# Nanobody substitutions against an ArnR1-like winged helix-turn-helix protein

Target, an ArnR1-like winged helix-turn-helix domain-containing protein: MAEDEIKSKGIVFYVLCRLHELCIAMPELASTSDEIAPKIDLPKEQTLEALYKLESESLITTIEVEGKKKFYLTSKGILAACSVFT

Starting nanobody, numbered sequentially along the chain: QVQLVESGGGLVQPGGSLRLSCAASGSISNILLWGWYRQAPGEQRESVASMMISGSTHYADSVKGRFTISRDNAKNTVALQMNSLKPEDTAVYYCHAIALVRRRFDNYWGQGTQVTVSS

This is the structural model for those sequences.
Amino acid sequence: MAEDEIKSKGIVFYVLCRLHELCIAMPELASTSDEIAPKIDLPKEQTLEALYKLESESLITTIEVEGKKKFYLTSKGILAACSVFT
Amino acid sequence: QVQLVESGGGLVQPGGSLRLSCAASGSISNILLWGWYRQAPGEQRESVASMMISGSTHYADSVKGRFTISRDNAKNTVALQMNSLKPEDTAVYYCHAIALVRRRFDNYWGQGTQVTVSS
């Protein structure tokens, strides 16, 4: 039933699922957009746009490490990733 | 099982134009994003252009104003019109697609087509 919603928001959901697959779900594994983009085969601009959208929905959070913004999944984000296709 | 096949590469003089095409097999549906990447010898593969299912496009700064991505949803094809070509555009160009297939996101890559810009 979520298939039409997945298509309309598809790339945001794609990034969500790929962060979960990569286990980017704790501060120690937090990653910059430049590190994430090549791992998920998505251009940098689309990756960053999706990350900001996920952050605006509290599905990921950011920390700043040495002037760089790094991202990882929140608990809400992990649950959302697990339920994208349920 | 699913193939992306690029065509339209070749040798062209600086200032010239080429049009790349990429066709997907009929087993790909629900393309969320089309992309073109390129890789020169000794370099990392880089994004050149992309188009989301919404029609929104993005281009690398080095190609803005010279390259145009377009698609034909009925035929599951994407094209890259490359104008005002420079020697720096010499690379193997790869077609890329992200699709939703049976409750899974799939990445597809073509085999690449050579573009050479040289006098």

All structures and outcomes were computed predictions, untested by experiment.

## Contacts across the CDRs

The first variant combined Leu32Trp and Leu33Gly in CDR1 with Phe105Met in CDR3. In the starting design, the initial reference, both leucines touched target Ile11, Leu32 also met Gly10, and Phe105 lay against target Phe13, Tyr14 and Phe85. The substitutions severely undermined the predicted interaction. No reliable pose emerged, possibly because several hydrophobic contacts were reshaped at once.

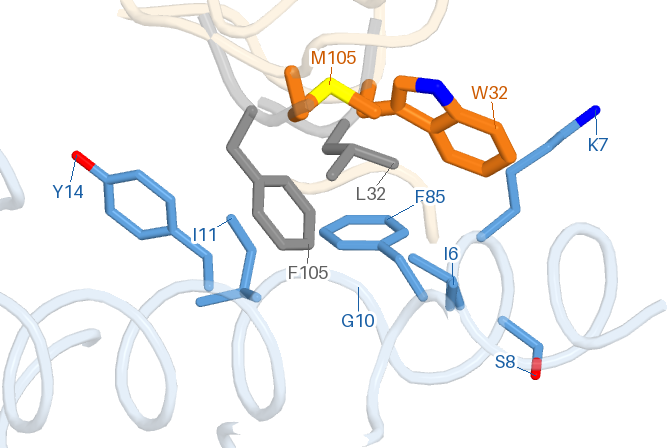
Phe105Met and Leu32Trp (old side chains gray, new orange) overlaid on the reference pose near target Gly10, Ile11, Tyr14 and Phe85 (blue). Throughout, dashed lines are the polar contacts of just the one model drawn; some don't hold up in repeat predictions, and the text doesn't count them.

Ser50Arg, Arg103Lys and Arg104Leu came next. Ser50, in CDR2, had hydrogen-bonded to target Gln46; in CDR3, Arg103 rested on target Phe85 and Arg104 grazed it. The complex was predicted to be much less tight than the reference. Its geometry was uncertain, although arginine may have been too long for the serine's site.

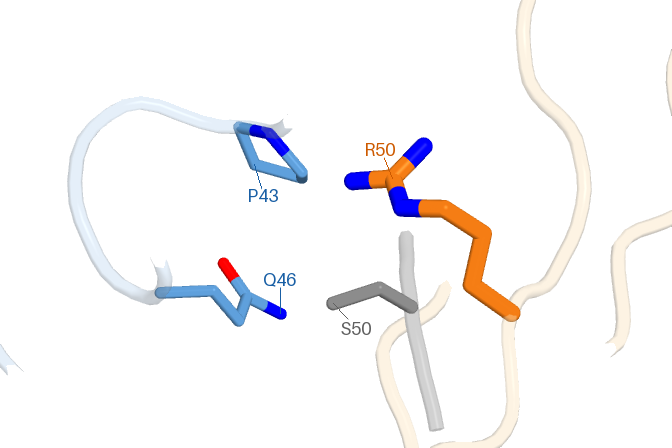
Ser50Arg beside target Pro43 and Gln46.

## CDR1 and the Gly10–Ile11 surface

Leu32Ile was evaluated alone, altering the side chain that covered target Gly10 and Ile11. The result was a looser predicted binder than the reference. Isoleucine touched the same residues, so the contacts did not explain the loss.

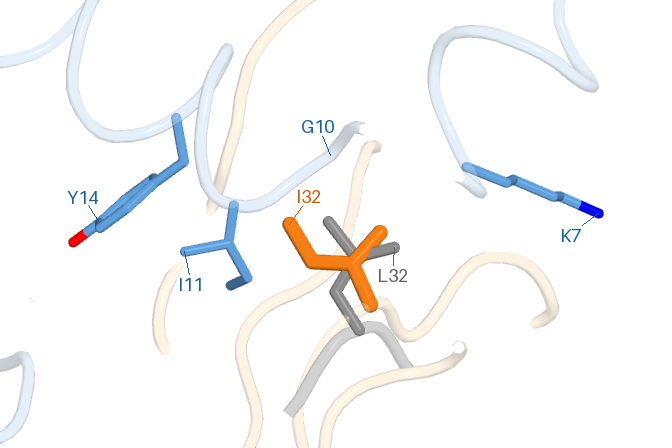
Leu32Ile near target Gly10, Ile11 and Tyr14.

Leu32Tyr placed an aromatic ring over the same surface. Affinity was estimated to be far below that of the reference, and the model settled on no dependable pose. Glycine lets a partner approach a helix closely, probably leaving little room for a ring.

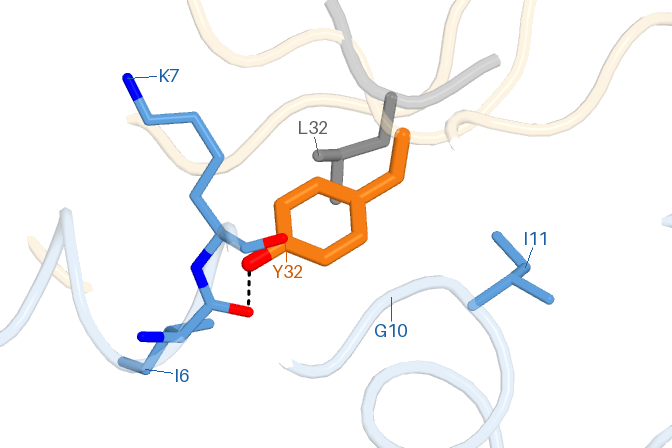
Leu32Tyr near target Lys7, Gly10 and Ile11.

Leu33Asp introduced a charge where leucine had contacted target Ile11. The modelled association was much weaker than in the reference. The nanobody adopted a different pose, with Asp33 touching target Phe13 and forming a salt bridge to Lys9. Burying a carboxylate against Ile11 was probably too costly.

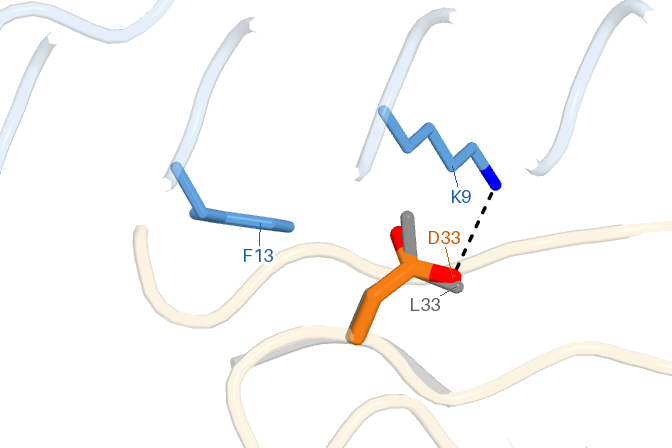
Leu33Asp near target Lys9 and Phe13, with the reference overlaid on the variant's pose.

## The Gln46 and Phe85 regions

Ser50Ala removed the hydroxyl bonded to target Gln46, while Arg103Glu and Arg104Ser replaced the arginines beside target Phe85. Together they undermined the predicted interaction. The pose changed, leaving Ala50 skimming target Cys23 and Met26, and Glu103 and Ser104 without lasting contacts. The lost hydrogen bond or arginine packing may have helped orient the nanobody.

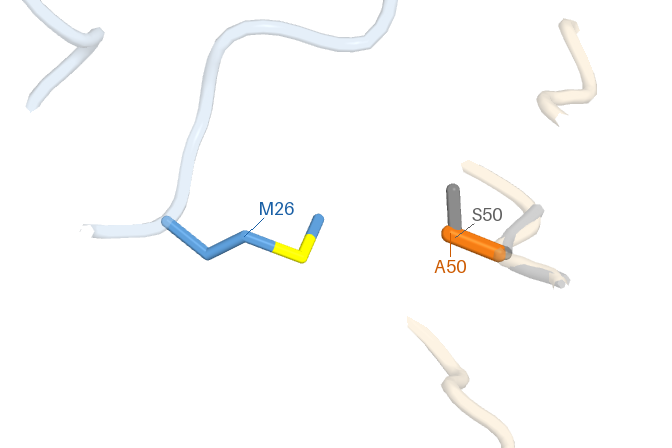
Ser50Ala near target Met26, with the reference overlaid on the variant's pose.

Leu33Tyr, Leu100Asn and Phe105Leu altered the contact with target Ile11, the CDR3 leucine against target Ile6 and Phe85, and the ring against target Phe13, Tyr14 and Phe85. This complex was expected to be far less tight than the reference. No convincing arrangement was found; a polar residue at 100 and a smaller one at 105 plausibly covered the hydrophobic patch poorly.

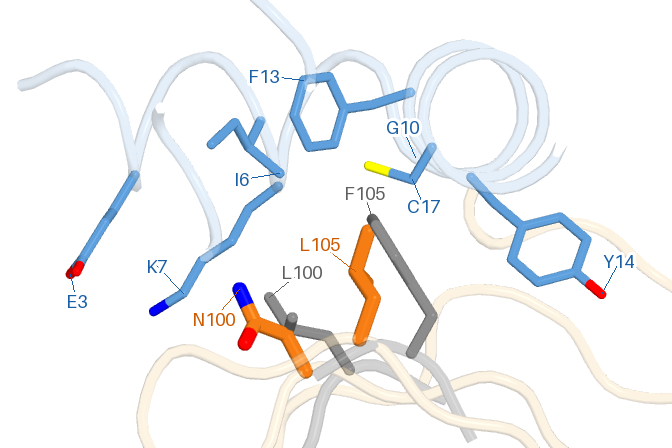
Phe105Leu and Leu100Asn near target Ile6, Phe13, Tyr14 and Cys17.

Another variant joined Asn30Ile and Leu32Ile with His58Tyr. In CDR1, Asn30 had brushed target Lys7 and Leu32 had covered Gly10 and Ile11; in CDR2, His58 had touched target Glu45 and hydrogen-bonded to Gln46 and Glu49. The outcome was a looser predicted binder than the reference. Ile30 reached target Ile6 and Lys7, Ile32 added Tyr14, and Tyr58 met Pro43, Glu45 and Gln46 without hydrogen bonds. The extra packing apparently failed to offset the cost of the substitutions.

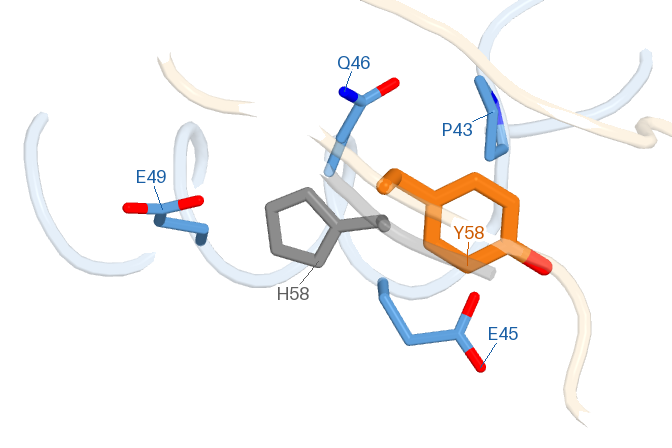
His58Tyr beside target Pro43, Glu45, Gln46 and Glu49.

Asn30Lys, Leu32Tyr and Asn107Trp changed the residues near target Lys7 and Gly10–Ile11, and the CDR3 asparagine hydrogen-bonded to target Tyr14. Estimated affinity fell far below that of the reference. The pose was unresolved, as with Leu32Tyr alone, so little could be inferred about the other substitutions.

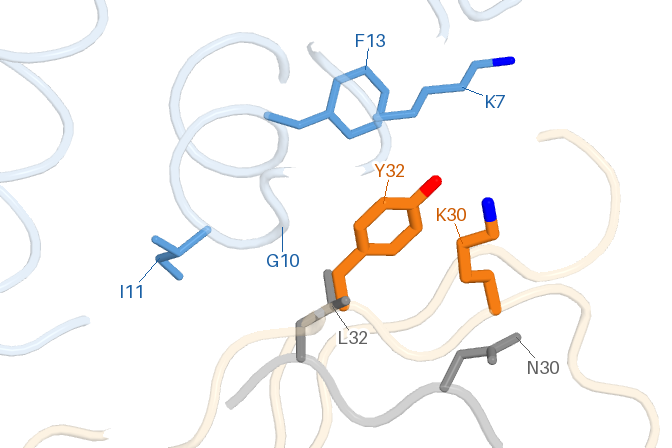
Leu32Tyr and Asn30Lys near target Lys7, Gly10 and Ile11.

## The hydrophobic patch from Ile6 to Phe85

Leu100Ile moved the branch point of the side chain contacting target Ile6 and Phe85. Predicted binding was stronger than in the reference, and this variant became the new reference. Ile100 kept both partners, while nanobody Phe105 gained target Val84. The β-branched residue may have seated CDR3 more snugly while preserving its hydrophobicity.

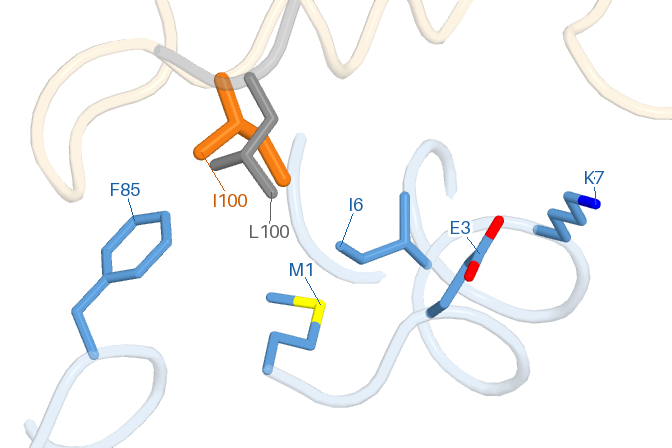
Leu100Ile near target Ile6, Lys7 and Phe85.

Leu32Arg, Leu33Tyr and Phe105Pro replaced the leucines over target Gly10 and Ile11 and the ring that now touched target Phe13, Tyr14, Cys17, Val84 and Phe85. These changes greatly undermined the modelled interaction. No trustworthy pose remained. Charge or bulk in CDR1 and a proline-constrained CDR3 were all plausible causes.

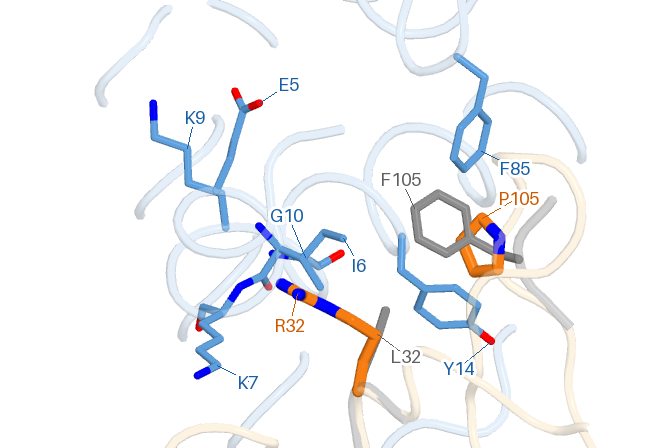
Phe105Pro and Leu32Arg overlaid on the reference pose near target Gly10, Tyr14 and Phe85.

Leu32Ile, at the contact with target Gly10 and Ile11, was retested alongside Ile100. The complex was predicted to be less tight than the reference. Ile32 kept those contacts and framework Tyr37 gained a hydrogen bond to the backbone of target Asp41, but Phe105 lost target Val84. These shifts offered no clear explanation.

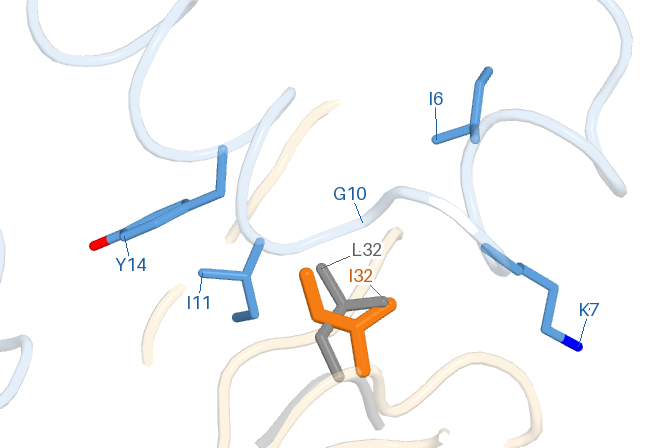
Leu32Ile near target Ile6, Gly10, Ile11 and Tyr14.

Ile53Asp, His58Ala and Phe105Tyr were evaluated together. Ile53, in CDR2, had lain against target Lys7, His58 against Glu45 and Gln46, and Phe105 in the hydrophobic patch. The result was a far looser predicted binder than the reference. Asp53 made no persistent contact and Ala58 scarcely reached the target. Tyr105 hydrogen-bonded to the backbone of target Ile6 and Gly10, but it, Ile100 and Arg103 all left target Phe85. The new polar bonds probably could not repay the lost packing.

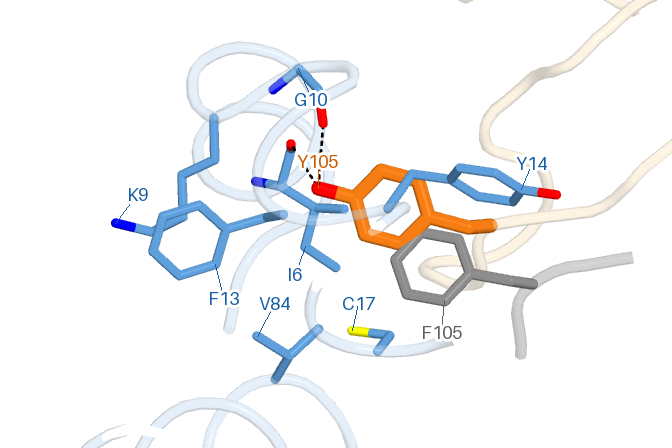
Phe105Tyr near target Ile6, Gly10, Phe13, Tyr14 and Cys17.

## The Pro43–Glu49 surface and the interface rim

Leu32Ile, Leu33Asn and His58Phe altered the leucines over target Gly10 and Ile11 and the histidine against target Glu45 and Gln46. Affinity was estimated to exceed that of the reference, and all three substitutions were carried forward. Ile32 retained its contacts, Asn33 touched target Ile11 while hydrogen-bonding to Gln46, and Phe58 spread across target Pro43, Glu45, Gln46 and Glu49. Framework Tyr37 bonded to the backbone of target Asp41 and Leu42, although Phe105 lost target Val84 and Met52 lost Gln46. Because Leu32Ile alone had been unfavorable, the gain probably involved Asn33, Phe58 or the combination.

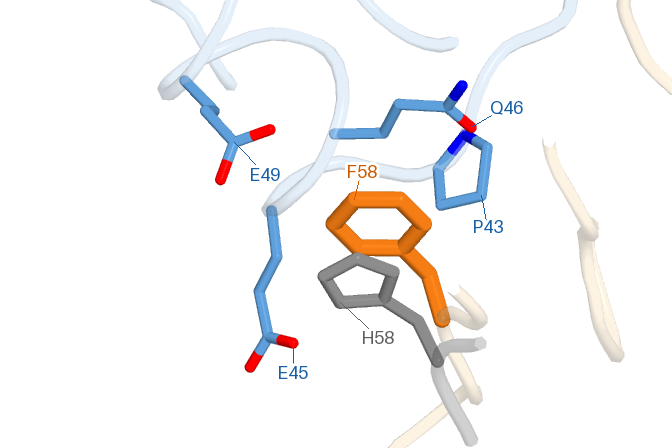
His58Phe beside target Pro43, Glu45, Gln46 and Glu49.

Arg104Tyr replaced a CDR3 residue that had only glanced off target Phe85. The computed association was much weaker than in the reference. Tyr104 packed against target Phe85 while Ile100 lost that contact, suggesting that the ring displaced a more useful interaction.

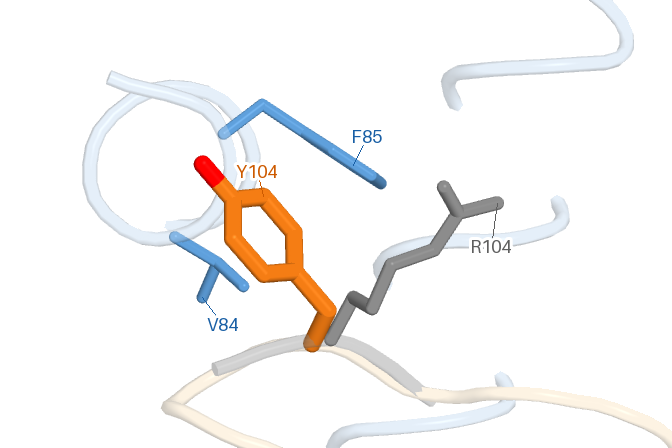
Arg104Tyr near target Val84 and Phe85.

Phe58Leu, His96Glu and Asn107Ser changed the ring on the target's Pro43–Glu49 surface, a CDR3 histidine lightly touching target Asp41, and the hydrogen-bond partner of target Tyr14. The predicted interaction was heavily undermined. The placement was too uncertain to assign a cause, though Glu96 could have repelled target Asp41.

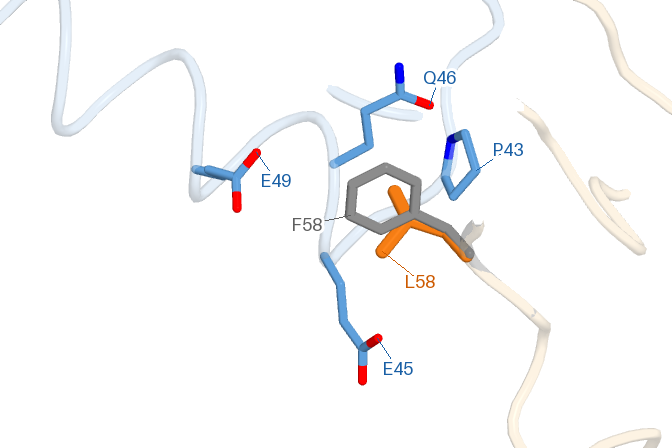
Phe58Leu overlaid on the reference pose beside target Pro43, Glu45, Gln46 and Glu49.

Asn30Ile, Ser56Arg and Asp106Val changed one position in each CDR, none in sustained contact with the target. The complex was predicted to be tighter than the reference, and all three were retained. Ile30 reached target Ile6, Arg56 formed a salt bridge with target Glu49, and Val106 stayed clear. Nanobody Asp61 also no longer lay close to the like charge of target Glu45. Added rim contacts and better electrostatics were likely contributors, but were not tested separately.

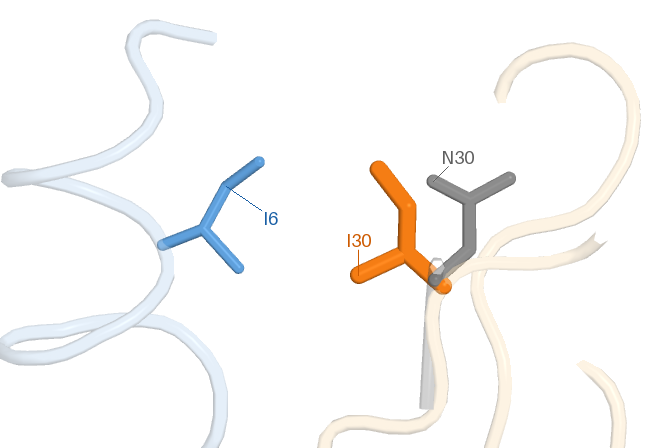
Asn30Ile beside target Ile6.

## The interface as a whole

The best design carried Asn30Ile, Leu32Ile, Leu33Asn, Ser56Arg, His58Phe, Leu100Ile and Asp106Val. It was predicted to bind far better than the starting nanobody, with a confidently modelled interface.

Final sequence: QVQLVESGGGLVQPGGSLRLSCAASGSISIIINWGWYRQAPGEQRESVASMMISGRTFYADSVKGRFTISRDNAKNTVALQMNSLKPEDTAVYYCHAIAIVRRRFVNYWGQGTQVTVSS

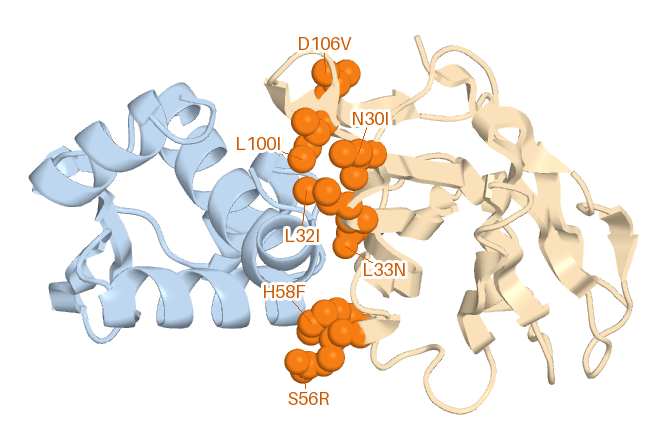
The final complex, with the target pale blue, the nanobody pale orange and substituted side chains as orange spheres.

The predictions favored nonpolar coverage of the target's Ile6–Cys17 helix and Phe85: aliphatic residues at nanobody positions 30, 32 and 100, with Phe105 against target Phe13, Tyr14, Cys17 and Phe85. Among these, Leu100Ile was the only substitution shown to help alone. Ile53 on target Lys7, Arg103 on Phe85 and the Asn107 hydrogen bond to Tyr14 completed this face.

On the more polar face, the predictions favored small, neutral hydrogen-bonding residues at 33 and 50 for target Gln46, phenylalanine at 58, and a positive charge at 56 opposite target Glu49, with framework Tyr37 bonding to the backbone of target Asp41 and Leu42. These preferences were inferred from combined substitutions.

The predictions disfavored tyrosine at 32, aspartate at 33, and tyrosine at 104, which appeared to compete with Ile100 for target Phe85. Every variant that replaced Ser50 or Phe105 also fared worse, although each carried other substitutions.